A minibinder against a lysozyme inhibitor LprI-like protein

The starting design is a 78-residue minibinder that rests its third and fourth helices on a mostly helical patch of its target, a lysozyme inhibitor LprI-like N-terminal domain-containing protein. All structures and binding effects described here are computed, and none has been measured.

Target sequence, possibly one domain of the protein: MKATILSGLMVLAMPALAFSKDKCADAMDQATMNECANVAFKKSDSQLNELYKKIETRLSDNTDTKKLLAQAQRAWIKFRDAECDFQRSASAGGSVMPMIISMCMDGMTQSRIKDLQNYLNCKEGDMSCPVPSAN

Starting design: MDKYEEFLKEKDVKKVKKIKDELYDEIAKKFSKREAREAIKAIEMYLRFLVNQGLVKSPKELLKVAEKKKKHIKKEYK

Structure prediction before any mutation:
């Protein structure tokens, strides 16, 4: 008599959109390895964008400093892309190339994440840090 | 020094180098030495990626993953 109630709930338990850590650790084919590296980069890129927005918000009262931040970030992106083109050139190419590029992009993004985290954690009065403390 | 290199300092994980050498020899039987070197480089890059992402969390787990890749590659090149 109550079998129809369950049909409305089957949509909530579909975690198919996330790569599991077991899938990537157990990957045996290049396509899966490429995708795992790409997901790692997408995750670090998203984290970097979140940190950038936090810094922008703290700079809401200083338009000139926000312009300098945007300028620095654009230059860093150009450097990241050029550096990863340079690094991938050491490989023979082929199906491994997307993995190499994604790993390079992720590694450089992780390093930039640390830089932005440091800006968010500047001590009050630090003349070498342009980002004010949180209120 | 990244976390992958720290894992390789552990005594039990020195077997990962032996696994890579064995895989090089197996691949070089059917392909060029250049192709074998590139394959081993790609395997090592992926193992390093797994450790640095936290997807392989211990030296023991790293060895386990490397053994699985050795078994898979030997099956593919029989």
């Amino acid at each position: 008599m109550k079998a129809t109630i369950l049909s409305g709930l089957m949509v909530l338990a579909m975690p198919a959109l996330a790569f599991s850590k077991d899938k990537c650790a157990d990957a045996m084919d290049q396509a899966t390895m490429n995708e795992c590296a790409n997901v790692a980069f997408k995750k670090s890129d998203s984290q970097l964008n979140e940190l950038y927005k936090k810094i922008e918000t703290r700079l809401s009262d200083n338009t000139d400093t926000k312009k300098l931040l945007a300028q620095a970030q654009r230059a860093w992106i150009k450097f990241r892309d050029a550096e990863c083109d340079f690094q991938r050139s050491a490989s023979a190419g082929g199906s491994v190339m997307p993995m190499i590029i994604s790993m390079c992009m992720d590694g450089m993004t992780q390093s930039r994440i640390k830089d932005l985290q440091n800006y968010l954690n500047c001590k009050e009065g630090d003349m070498s840090c342009p980002v004010p403390s949180a209120n | 020094m990244d976390k992958y290199e720290e894992f390789l300092k552990e005594k039990d994980v020195k077997k990962v180098k032996k696994i890579k050498d064995e895989l090089y020899d197996e691949i070089a039987k059917k392909f060029s030495k250049r192709e074998a070197r590139e394959a081993i480089k790609a395997i090592e890059m992926y193992l390093r990626f797994l450790v640095n992402q936290g997807l392989v969390k211990s030296p023991k787990e790293l060895l386990k993953v490397a053994e699985k890749k050795k078994k898979h590659i030997k099956k593919e090149y029989k």

On binder helix 3, Met45, Tyr46, Phe49 and Leu50 cover a nonpolar target surface that includes Cys24, Met33, Cys36, Met99, Ile100 and Met103. Tyr46 also hydrogen-bonds to the backbone of target Cys24, and binder Gln53 to target Asp106. From helix 4, Lys68 forms a salt bridge with target Asp26, Lys69 hydrogen-bonds to the backbone of target Ala27, and His72 leans on target Met28. Each round edits the best design so far, called the incumbent, and is judged against it.

Round 1. The edit p.Leu55Ala is predicted to be neutral, and the starting design remains the incumbent. This binder loop residue lies against target Lys21 as either leucine or alanine, which suggests that the extra carbons of leucine add little.

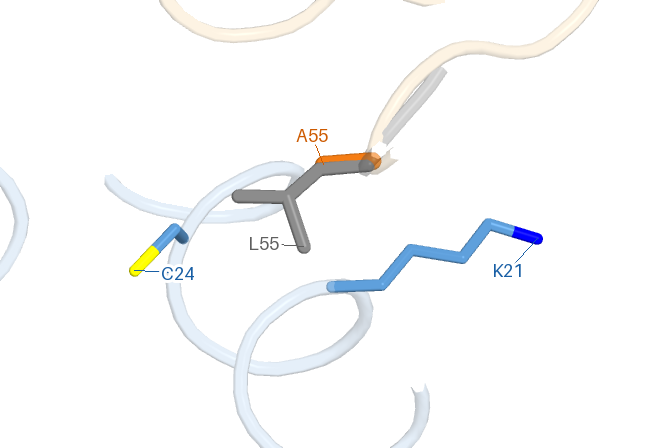
The site of p.Leu55Ala, with the old side chain in gray, the new one in orange, and target Lys21 and Cys24 in blue. Throughout, dashed lines are the polar contacts of just the one model drawn; the text follows the consensus of the predictions, so the two can differ.

Round 2. With p.Lys68Arg, the design ranks about the same, so the edit is not kept. Arginine makes the same salt bridge from helix 4 to target Asp26 as lysine does. Either long, positive side chain appears to suit this acidic partner.

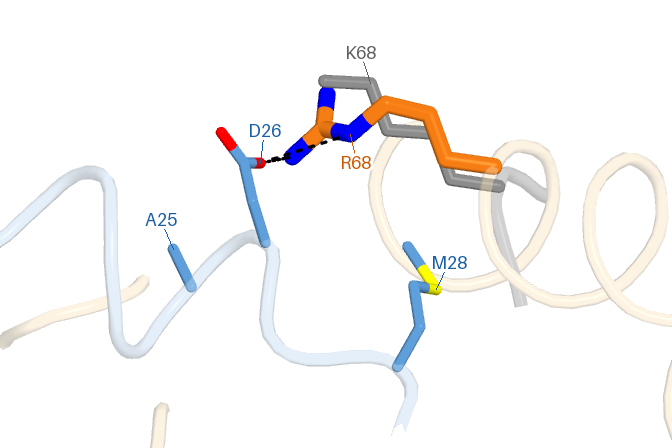
A close view of p.Lys68Arg with target Ala25, Asp26 and Met28.

Round 3. Together, p.Phe49Thr and p.Lys69Phe are predicted to be neutral, leaving the incumbent in place. Binder Phe49 spans target Cys36, Ala37, Ala40 and Met103, whereas the small threonine reaches only Met103. On helix 4, Phe69 trades the backbone bond to target Ala27 for packing against target Met33 and Met99. The binder shifts, its Tyr46 loses its hydrogen bond, and its Lys64 pairs with target Asp26. Gains may offset losses, so neither edit can be called neutral alone.

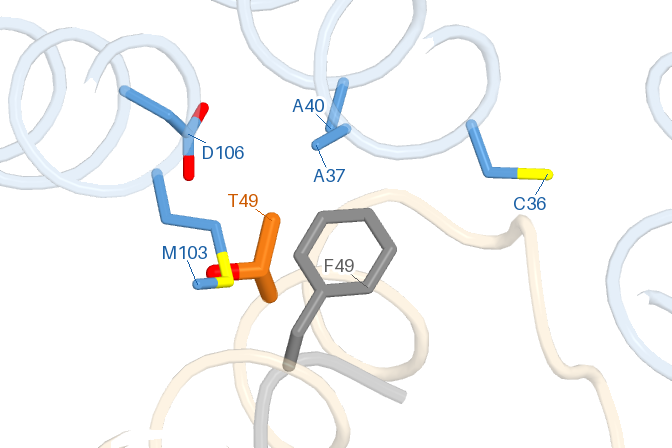
The edit p.Phe49Thr among target Cys36, Ala37, Ala40, Met103 and Asp106.

Round 4. The edit p.Tyr46Phe is predicted to impair binding and is dropped. The ring on helix 3 still meets target Ala27, Met33 and Met99, and adds Met103, but without a hydroxyl it cannot hydrogen-bond to the backbone of target Cys24. That bond seems to be worth more than the added nonpolar contact.

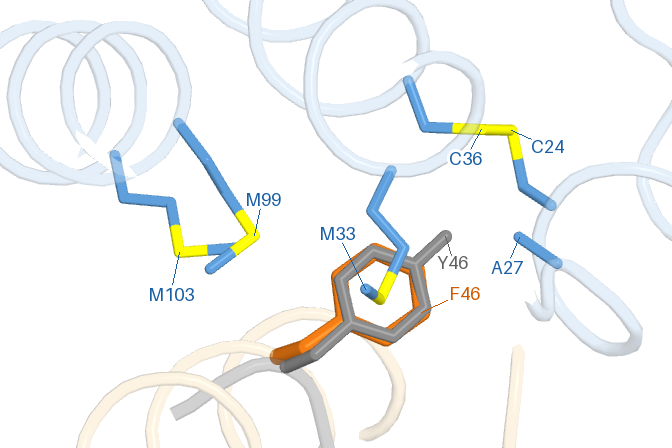
The edit p.Tyr46Phe with target Cys24, Ala27, Met33, Cys36, Met99 and Met103.

Round 5. The ranking is essentially unchanged by p.Ile40Ala, which is not carried forward. Although this position is on helix 3, neither side chain has a steady contact with the target. Contacts appear elsewhere, including binder Ala42 against target Val96, without any evident benefit.

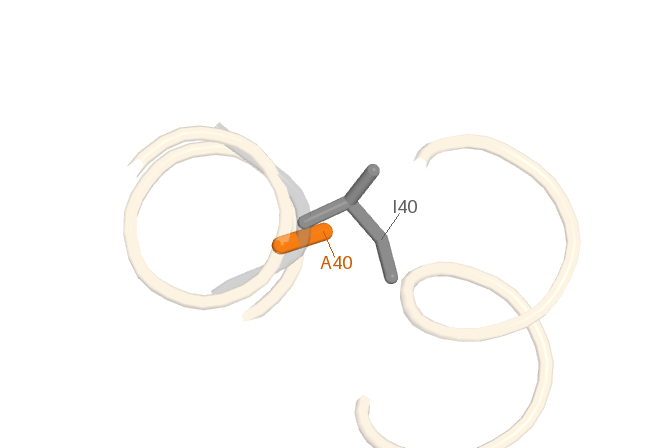
The site of p.Ile40Ala, with no target residue near enough to draw.

Round 6. With p.Phe49Arg, the design ranks far worse, and Phe49 stays. The variant cannot be placed reliably on the target, so there are no new contacts to read. A likely cause is that the site formed by target Cys36, Ala37, Ala40 and Met103 is nonpolar, and burying a charge there means stripping away its water with little in return.

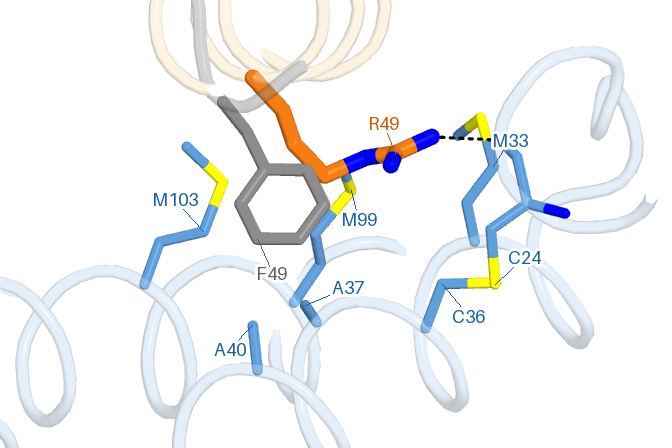
The edit p.Phe49Arg with nearby target residues, including Cys36, Ala37, Ala40 and Met103.

Round 7. The edit p.Gln53Leu is predicted to be deleterious and is set aside. At the end of helix 3, leucine rests against target Ala40 but cannot replace glutamine's hydrogen bond to target Asp106. Binder Phe49 also loses touch with target Cys36. A polar group facing the aspartate probably serves better than a purely hydrophobic one.

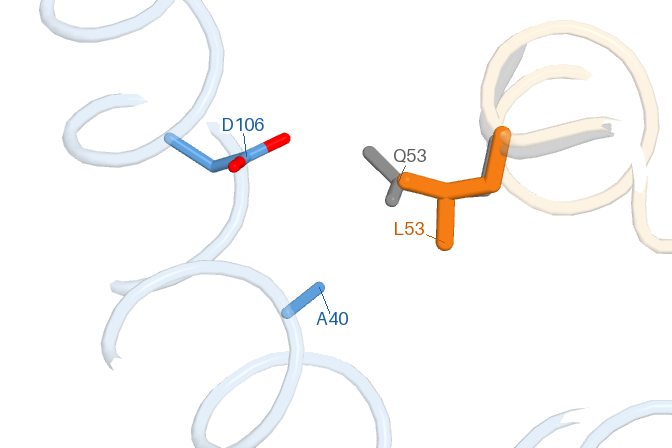
A close view of p.Gln53Leu with target Ala40 and Asp106.

Round 8. The prediction for p.Met45Leu is neutral, so the incumbent keeps methionine. Both side chains reach from helix 3 to target Ile100 and Met103. This patch apparently accepts either of these similarly sized nonpolar residues, with no special need for sulfur.

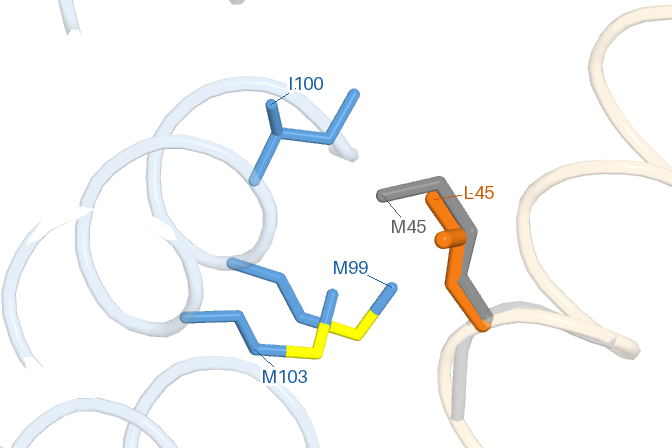
The edit p.Met45Leu beside target Met99, Ile100 and Met103.

Round 9. The pair p.Leu50Thr and p.Lys68Ser ranks worse and is discarded. Binder Leu50 covers target Cys24 and Ala25, while the shorter, more polar threonine only grazes Cys24. Ser68 gives up the salt bridge to target Asp26 and just brushes target Met28. Either loss could account for the result, and their shares cannot be separated.

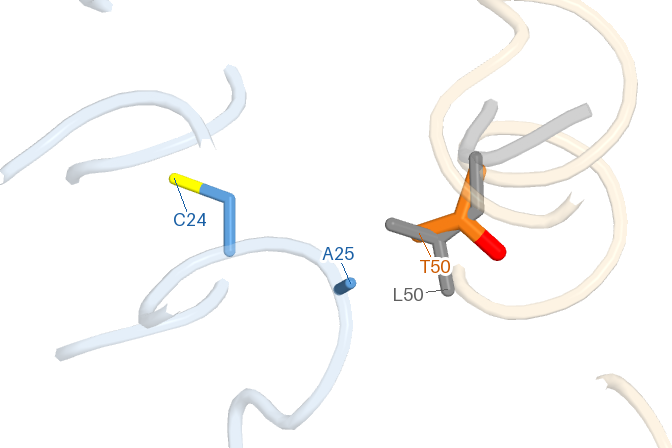
The site of p.Leu50Thr with target Cys24 and Ala25.

Round 10. Combining p.Ala42Ile and p.Lys69His is predicted to improve binding, and this design becomes the incumbent. On helix 3, Ala42 scarcely reaches target Val96 and Met99, whereas the larger isoleucine settles against Val96. His69 exchanges the backbone bond to target Ala27 for contact with target Met28, which binder Lys68 now meets too. Better coverage of these nonpolar side chains plausibly outweighs the losses, which include binder Tyr46's contact with target Met99. Neither edit can take the credit alone.

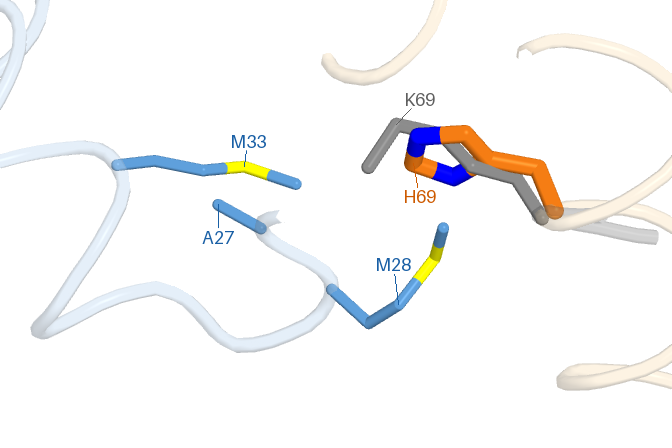
A close view of p.Lys69His with target Ala27, Met28 and Met33.

Round 11. Made together, p.Gln53Ser and p.Lys68Gln are predicted to be strongly deleterious, and neither is kept. In the incumbent, Gln53 lies against target Ala40 and bonds to target Asp106, which serine hardly reaches. Uncharged Gln68 loses the salt bridge to target Asp26 and most of the contact with target Met28. Binder Leu50 also comes off target Cys24. Releasing both aspartates at once may explain the size of the drop.

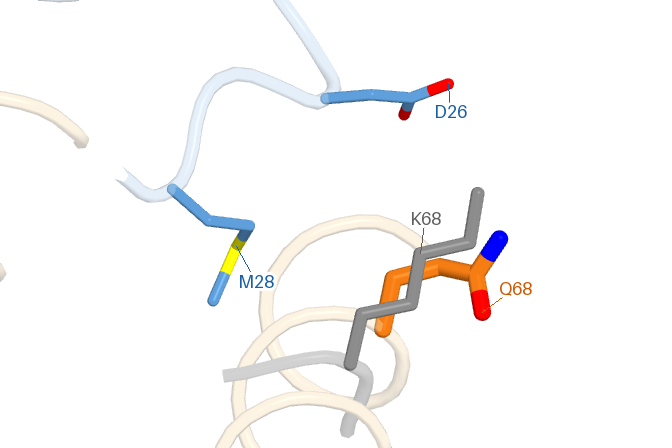
The edit p.Lys68Gln beside target Asp26 and Met28.

Round 12. With p.Lys41Asp, the design ranks better and takes over as the incumbent. Neither residue at this helix 3 position holds a steady contact with the target, so the contacts do not explain the gain. Reversing a charge may ease repulsion within a lysine-rich binder, but that is conjecture.

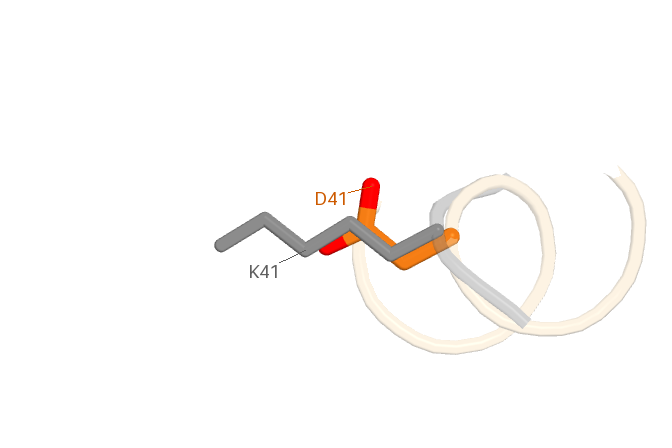
The site of p.Lys41Asp, where no target residue lies close enough to be shown.

Round 13. The edits p.Met45Trp and p.Lys68Ser are predicted to impair binding, so the incumbent stands. Binder Met45 now touches target Met99, Ile100 and Met103, and the bulkier tryptophan keeps only the latter two. Ser68 again forfeits the salt bridge to target Asp26 and only skims target Met28. Since round 9 also includes this serine and also ranks worse, the lost bridge is a reasonable suspect, and the effect of tryptophan itself remains uncertain.

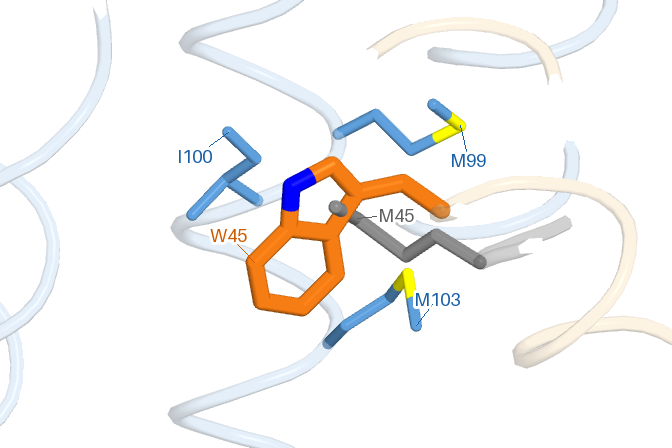
A close view of p.Met45Trp with target Met99, Ile100 and Met103.

Round 14. A design carrying p.Tyr46Trp and p.His69Tyr ranks worse and is not retained. Trp46 spreads over more of the target, adding Cys36, Met99 and Met103, but lacks the bond to the Cys24 backbone. Tyr69 bonds to the backbone of target Ala27 and lies against target Met28 and Met33. The binder moves, pulling its Met45 off target Met99 and Met103 and its Leu50 off target Ala25. As in round 4, wider packing seems not to replace the Tyr46 bond, though either larger ring could be responsible.

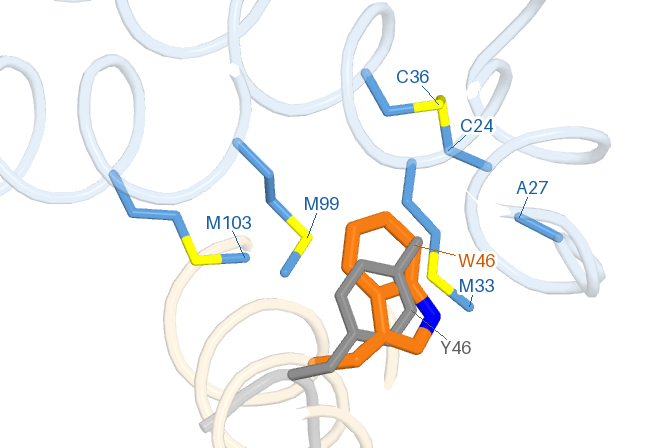
The edit p.Tyr46Trp among target Cys24, Ala27, Met33, Cys36, Met99 and Met103.

Round 15. The edit p.Asn52Lys is predicted to be neutral and is left behind. Asn52, on helix 3, has no lasting contact with the target, and the longer lysine only just reaches target Gly107. Its charge finds no partner there, which fits the lack of change.

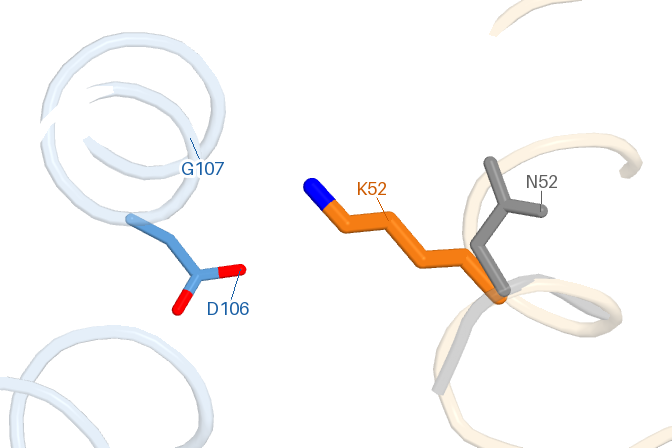
The site of p.Asn52Lys with target Asp106 and Gly107.

Round 16. In combination, p.Gln53Arg and p.Lys68Leu are predicted to be deleterious, and the incumbent is unchanged. Arg53 forms a salt bridge with target Asp106 and a hydrogen bond to the backbone of target Ala40, both chemically reasonable replacements for glutamine's contacts. Leu68, however, cannot pair with target Asp26 and makes only glancing contact with it and Met28. The binder also shifts. The loss at position 68 may outweigh any gain at 53, but arginine is not tested alone.

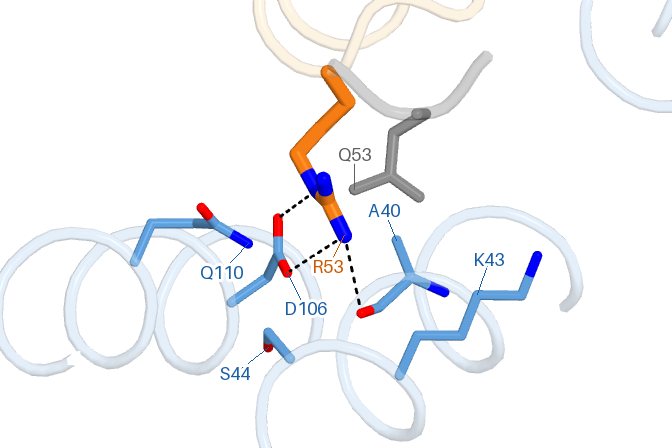
The edit p.Gln53Arg with target Ala40, Lys43, Ser44, Asp106 and Gln110.

The best design overall is the incumbent from round 12, which carries p.Lys41Asp, p.Ala42Ile and p.Lys69His. It ranks far better than the starting design, and its interface is predicted with confidence.

Final design: MDKYEEFLKEKDVKKVKKIKDELYDEIAKKFSKREAREAIDIIEMYLRFLVNQGLVKSPKELLKVAEKHKKHIKKEYK

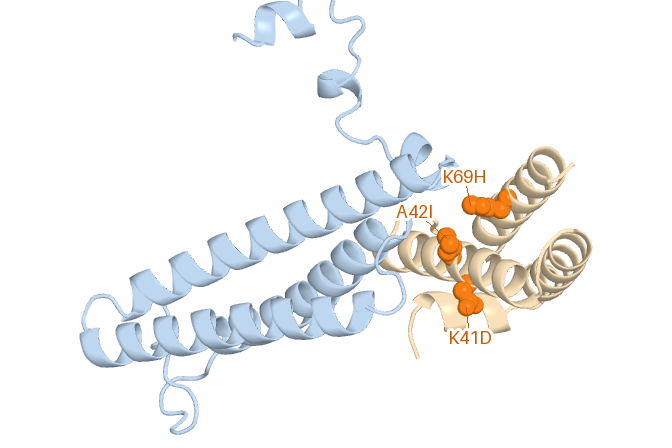
The whole final complex, with the target in pale blue, the binder in pale orange, and the side chains that differ from the start as orange spheres.

For this target, the predictions favor a nonpolar helix face held in place by a few polar contacts. Binder positions 45, 46, 49 and 50 carry the packing. Methionine and leucine serve about equally at 45, while 46 favors tyrosine, whose hydroxyl reaches the backbone of target Cys24. Phenylalanine at 49 and leucine at 50 fit the adjoining cysteine- and alanine-rich surface, with threonine at 49 tolerated in a shifted pose alongside Phe69.

Around that core, the predictions favor a hydrogen-bond donor long enough to reach target Asp106, such as Gln53, and lysine or arginine at 68 facing target Asp26. Every design lacking that positive charge ranks worse, although each has a second edit. Binder Ile42 and His69 are favored as a pair, covering target Val96 and Met28, and binder Asp41 is favored for reasons the contacts leave open. Binder positions 40, 52 and 55 tolerate the edits tried. The changes to avoid, on these predictions, are arginine at 49, loss of the Tyr46 hydroxyl, leucine at 53, and giving up the contacts to both target aspartates at once.